Student: What surface does this nanobody cover on its target, a Sel1 repeat protein from an unclassified Sphingomonas?

Target: MGIGLEGARFLQESRAEEAQRDTGAAWFELGICYSSGTGGTVIDLVEAHKWFNLAAMSGLEDAQHWRAEIACDMTPRQIADAQKAARAFLRTEVHAH

Starting nanobody: QVQLVESGGGLVQAGGSLRLSCAASGSISSILFAGWYRQAPGKQREVVATSFPGEPPDYADSVKGRFTISRDNDKNTVDLQMNNLKPEDTADYYCRALIKLDSGKAFLYWGQGTQVTVSS

Co-folded model of the target and the binder:
């Protein structure tokens, strides 16, 4: 007997999930990169805050924490710009990745 | 496995109405962000309407007052009511949504699209 229907379903589901990008996690990683300058980026707290806003919207509690941490080093204008950019990203982003 | 499936497209005369529906299927917890986008032949895909939870919808200037986005959280659907249609509204219409799964993870999905043709 082969792997059966349950086994075939598991392999299909595993392959599909591996192909899909976890959007919240990807946004969180971008926030980390811009907040710390890792991954070949220059530190940019406005960009970091923008990506943490998006990750927090997806339900990541760690993103809420890091957003608050970096806000201590930001002006209210910078925070407002980051919030506007996060919302604009979802409203105007039309490229598939 | 989650899918977004659009329906309700078709051929309509100018001045007419259509209602597009986007159904999210699968084991989902909630729809966090949703929007309708369109792409006319030879043009870039553009935003039509967006819906953030707990906020009023936002619309492209070209459709304000004619189109209405709405949600039904019990059915996991996002609809676009299109009134007073114009030939310029002819396009493929796509649903997009940020969906939270039962696992707590979130993914951004595109639907396959539905064709709307408005004849003069």
């Amino acid at each position: 007997m082969g792997i059966g229907l349950e086994g075939a379903r598991f392999l299909q589901e595993s392959r599909a999930e591996e192909a899909q990008r976890d959007t919240g996690a990807a946004w969180f990683e971008l926030g980390i990169c811009y907040s710390s300058g890792t991954g070949g980026t220059v530190i940019d707290l406005v960009e970091a805050h923008k990506w943490f806003n998006l990750a927090a919207m997806s339900g990541l509690e760690d993103a809420q924490h890091w957003r608050a941490e970096i806000a201590c080093d930001m002006t209210p204008r910078q925070i407002a710009d980051a919030q506007k950019a996060a919302r604009a990203f979802l409203r105007t982003e039309v490229h598939a990745h | 496995q989650v899918q977004l499936v659009e329906s309700g497209g078709g051929l309509v005369q100018a001045g007419g109405s259509l209602r597009l529906s986007c159904a999210a299927s699968g084991s989902i917890s909630s729809i966090l962000f949703a929007g309708w986008y369109r792409q006319a032949p030879g043009k870039q895909r553009e935003v039509v309407a967006t819906s953030f939870p707990g906020e009023p919808p936002d619309y492209a200037d070209s459709v304000k007052g004619r189109f209405t986005i709405s949600r039904d959280n019990d059915k996991n659907t996002v609809d676009l009511q299109m009134n007073n249609l114009k030939p310029e509204d002819t396009a493929d219409y796509y649903c997009r949504a940020l969906i939270k799964l039962d696992s707590g993870k979130a993914f951004l999905y595109w639907g396959q699209g539905t064709q709307v043709t408005v004849s003069s």

Tutor: It covers helices and adjoining loops around target D22, M57 and the stretch from R87 to V94. Numbering runs sequentially along each chain, with no antibody scheme. Every structure and binding effect here is inferred by computation, not observed.

Student: What does F33->W in the binder's CDR1 do?

Tutor: This candidate is predicted to bind far worse than the start, our baseline until something beats it. F33 rests against target L90, whereas the tryptophan variant has no reliable placement. The larger ring may not fit.

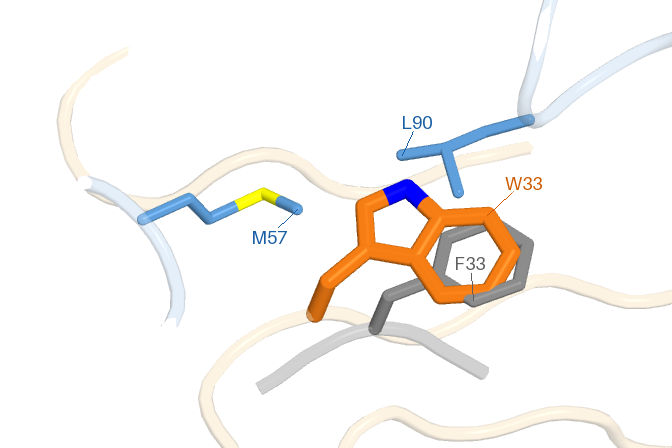
F33->W near target M57 and L90, with the old side chain gray, the new one orange and target residues blue. The close-ups each come from a single predicted structure, whose polar contacts are dashed; the text counts only contacts that most of the models share.

Student: And L108->I in CDR3?

Tutor: Predicted binding is about the same, so leucine stays. A backbone hydrogen bond to target T23 gives way to packing against target W27, perhaps an even trade.

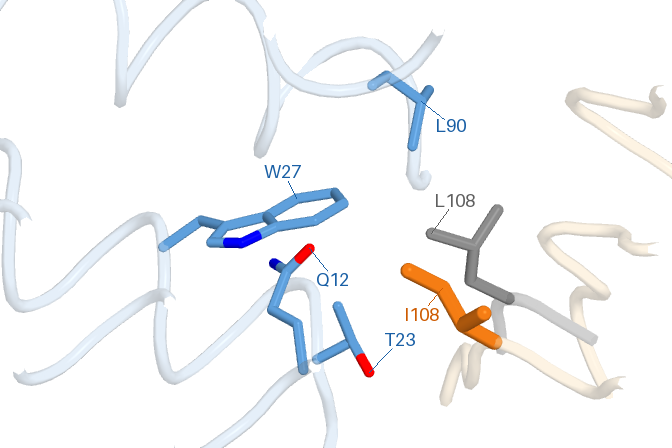
L108->I with target T23, W27 and L90.

Student: What about the same swap elsewhere in CDR3, L98->I?

Tutor: It is predicted to bind far worse. L98 lies against target W27 and M57, and the variant cannot be placed with confidence. Branching nearer the backbone may spoil that hydrophobic fit.

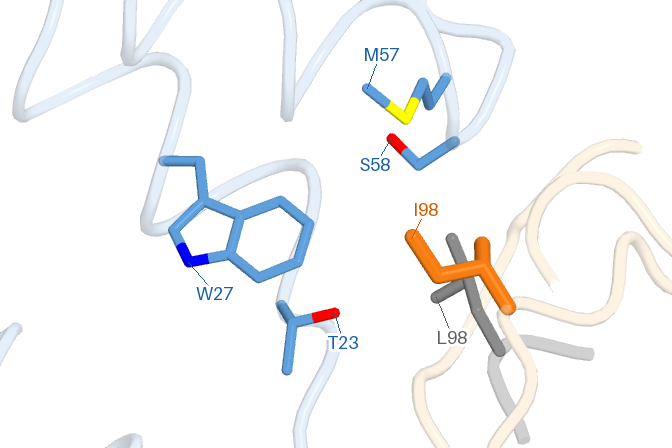
L98->I with target W27 and M57.

Student: How does L108->P fare?

Tutor: Far worse binding is predicted, with no dependable pose. Proline restricts the backbone and lacks an amide hydrogen, which could disturb the segment that bonds to target T23.

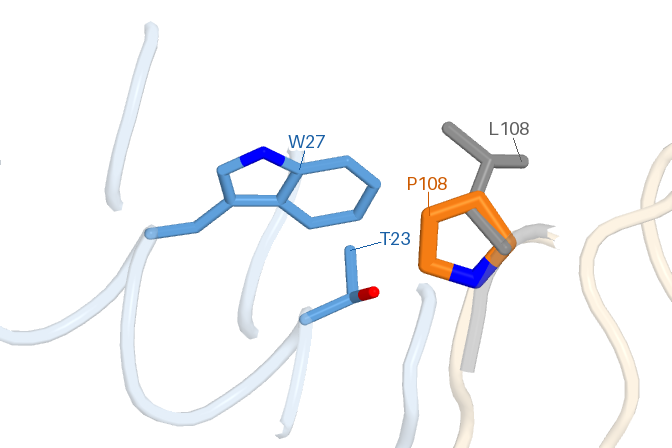
L108->P laid onto the earlier pose, near target T23 and W27.

Student: Suppose D58->P in CDR2 comes with Y109->I in CDR3?

Tutor: The pair is predicted to bind worse. Binder D58 only grazes target R91, as binder Y109 does target Q20, so those contacts hardly explain why the pose becomes uncertain. Neither mutation can be blamed alone.

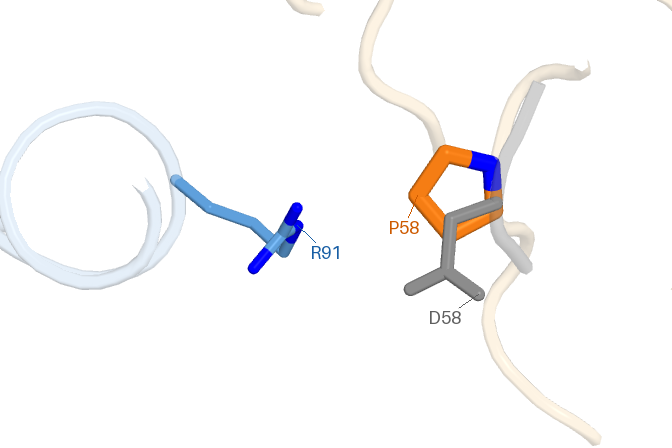
D58->P beside target R91.

Student: And D58->E together with K105->R in CDR3?

Tutor: This candidate is predicted to bind better and becomes the baseline. The longer E58 reaches target R91, packing against it and forming a salt bridge. Where K105 simply leaned on target D22, R105 makes a salt bridge, while also hydrogen-bonding to the backbone of target S58 and touching target G59 and L60. Both changes pair opposite charges, but they arrive together and the pose shifts, so the credit cannot be divided.

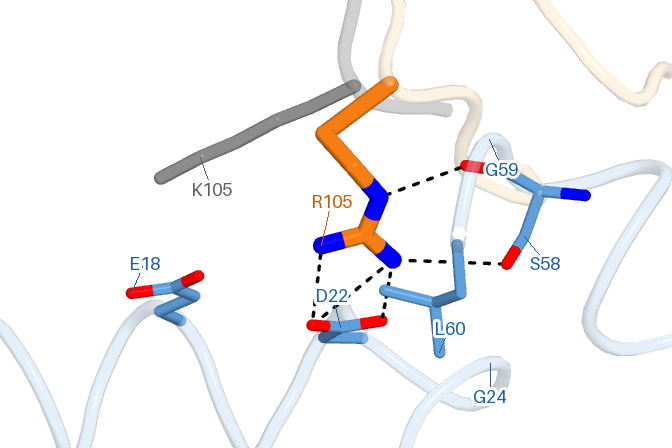
K105->R near target D22, S58, G59 and L60, with the old binder laid onto the new pose.

Student: What happens with R96->K in CDR3?

Tutor: Better binding is predicted, and lysine joins the baseline. In the shifted pose R96 only brushes target E93, while K96 hydrogen-bonds to the backbone of target L90 and E93. The shorter side chain seems to position its charge well for those carbonyls.

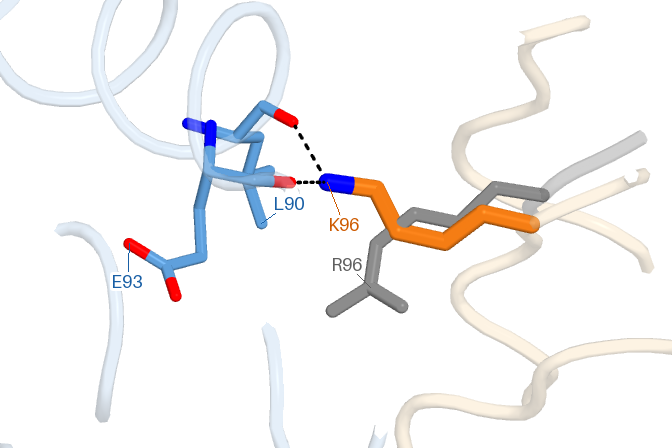
R96->K with target L90 and E93.

Student: And the reverse swap in that loop, K100->R?

Tutor: Predicted binding is essentially unchanged, so K100 remains. It has no lasting target contact, whereas arginine hydrogen-bonds to the backbone of target M57. That bond may only repay the cost of immobilizing a flexible side chain.

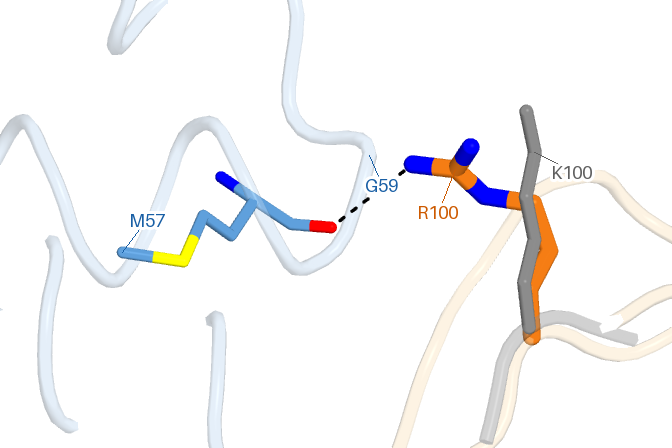
K100->R with target M57 and G59.

Student: How about K96->L?

Tutor: That candidate is predicted to bind far worse. Leucine's side chain cannot donate lysine's hydrogen bonds, and it merely skims target L90 and V94. Binder framework residues Y37 and R45 also lose their packing on target V94. The site appears to need a donor.

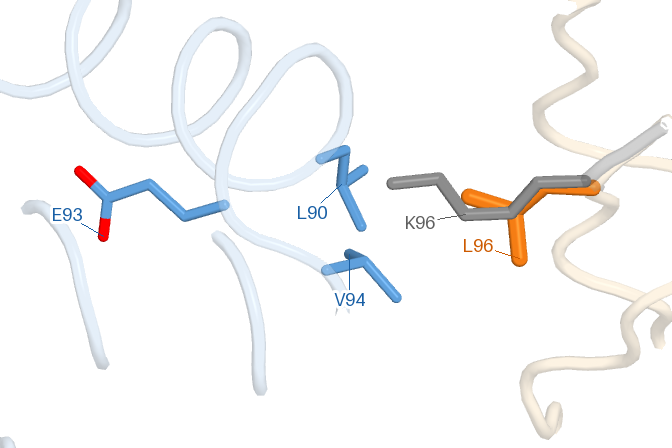
K96->L with target L90, E93 and V94.

Student: What does R105->S do?

Tutor: It is predicted to bind far worse than the baseline. Serine still hydrogen-bonds to target D22, but gives up the salt bridge and the contacts with target S58, G59 and L60. It probably lacks both the charge and the reach.

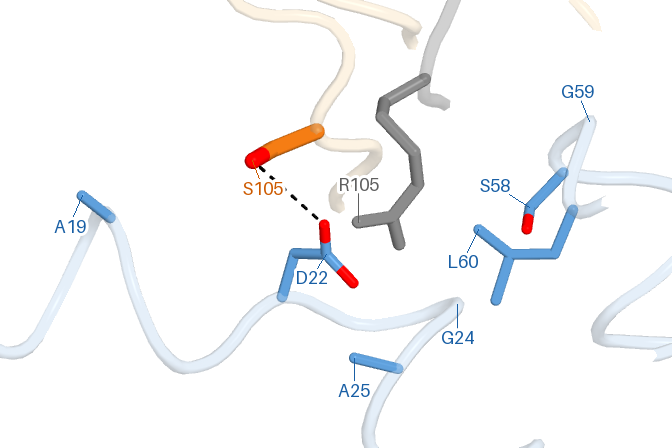
R105->S with target D22, S58, G59 and L60.

Student: And E55->N in CDR2?

Tutor: The prediction is for worse binding. E55 forms a salt bridge with target R87, which the shorter, neutral asparagine scarcely reaches. This suggests that negative charge matters here.

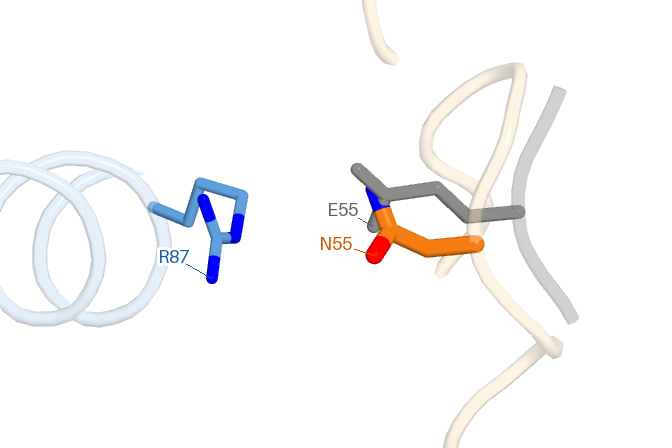
E55->N beside target R87.

Student: What about Y109->N?

Tutor: This mutant is predicted to bind worse. In the baseline, Y109 lies against target R21, while asparagine holds no steady contact. The pose shifts, and binder R105 lets go of target S58 and G59, so the ring may help position CDR3.

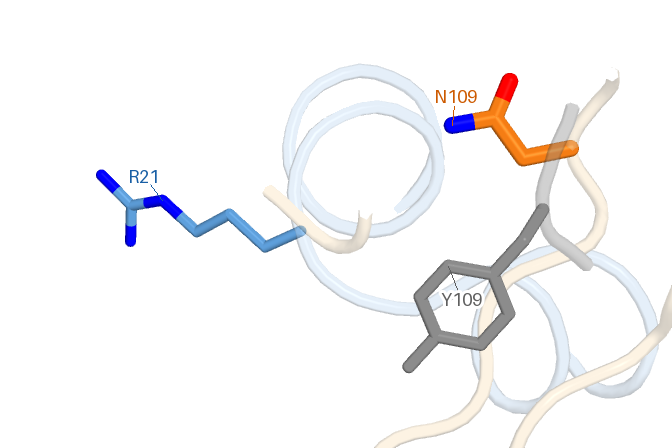
Y109->N beside target R21.

Student: How does R105->L compare with the baseline?

Tutor: Far worse binding is expected. Leucine keeps the packing against target G59 but loses the polar bonds to target D22 and S58. Taken with serine, this suggests that neither hydrophobic bulk nor a small polar group replaces arginine.

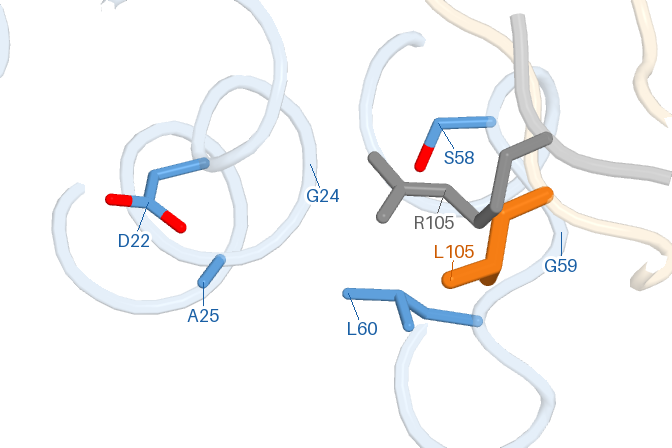
R105->L with target D22, S58, G59 and L60.

Student: Suppose F52->W in CDR2 is combined with L98->Y?

Tutor: Together they are predicted to bind worse. W52 keeps target R87 and L90 and adds M57. Y98 keeps target M57 and adds T23, W27 and a hydrogen bond to the G24 backbone. However, the pose shifts, binder E58 stops packing against target R91, and binder R105 loses target S58 and G59. The extra bulk may displace more useful contacts, though neither mutation is isolated.

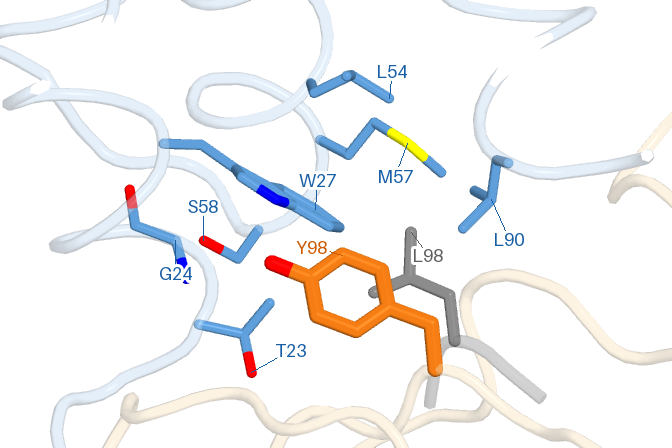
L98->Y with target T23, G24, W27 and M57.

Student: And I28->F in CDR1 with S103->D in CDR3?

Tutor: This candidate is predicted to bind far worse. Neither position holds on to the target before or after, so direct contacts offer no explanation. Binder R105 loses target S58, G59 and L60, hinting at an indirect effect of either mutation or both.

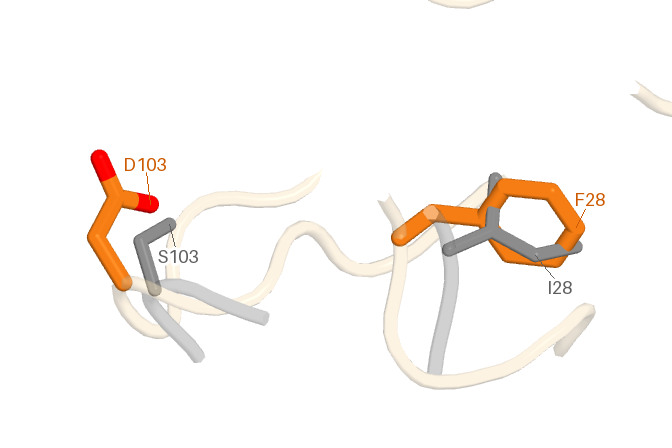
I28->F and S103->D, with the old binder laid onto the new pose and no target residue close enough to draw.

Student: What does G54->D in CDR2 do?

Tutor: It is predicted to bind better and is kept. Glycine makes no stable contact, whereas aspartate forms a salt bridge with target R87, and binder E55 now packs against that arginine too. Another acid plausibly suits this positively charged helix face.

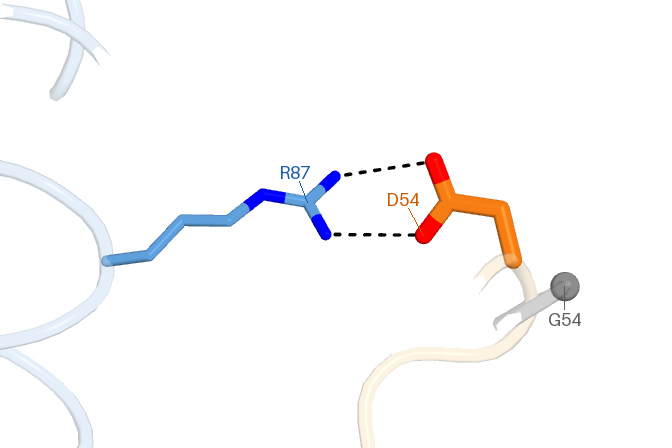
G54->D beside target R87.

Student: Which design is best overall?

Tutor: The one carrying G54->D, D58->E, R96->K and K105->R. It is predicted to bind far better than the start, with a confidently modelled interface.

Final nanobody: QVQLVESGGGLVQAGGSLRLSCAASGSISSILFAGWYRQAPGKQREVVATSFPDEPPEYADSVKGRFTISRDNDKNTVDLQMNNLKPEDTADYYCKALIKLDSGRAFLYWGQGTQVTVSS

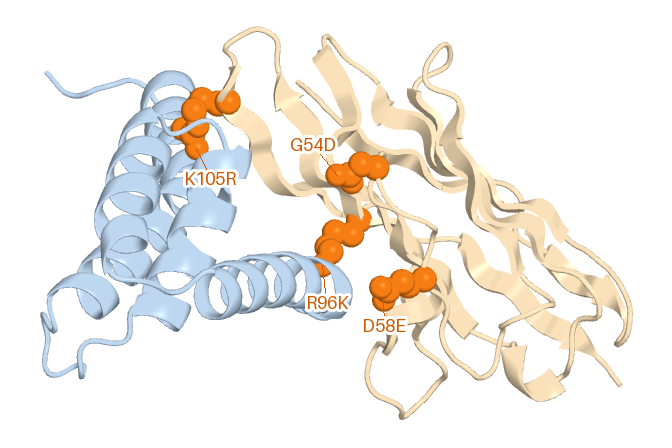
The whole final complex, with the target pale blue, the binder pale orange and side chains that differ from the start as orange spheres.

Student: So what does this target want from a binder?

Tutor: The predictions favor acidic side chains at binder positions 54, 55 and probably 58, facing target R87 and R91. In CDR3 they favor lysine at 96, donating hydrogen bonds to the target backbone, and arginine at 105, linking target D22 to the stretch from S58 to L60. Around these, binder F33, F52 and L98 supply hydrophobic packing near target L90 and M57, binder Y109 offers a ring to target R21, and framework Y37, R45 and W110 cover target V94.

They argue against removing the charges at binder 55, 96 or 105, enlarging F33, using isoleucine at 98 or proline at 108, and enlarging 52 and 98 together. Added contacts alone are a poor guide, especially when they come at the cost of those made by binder R105.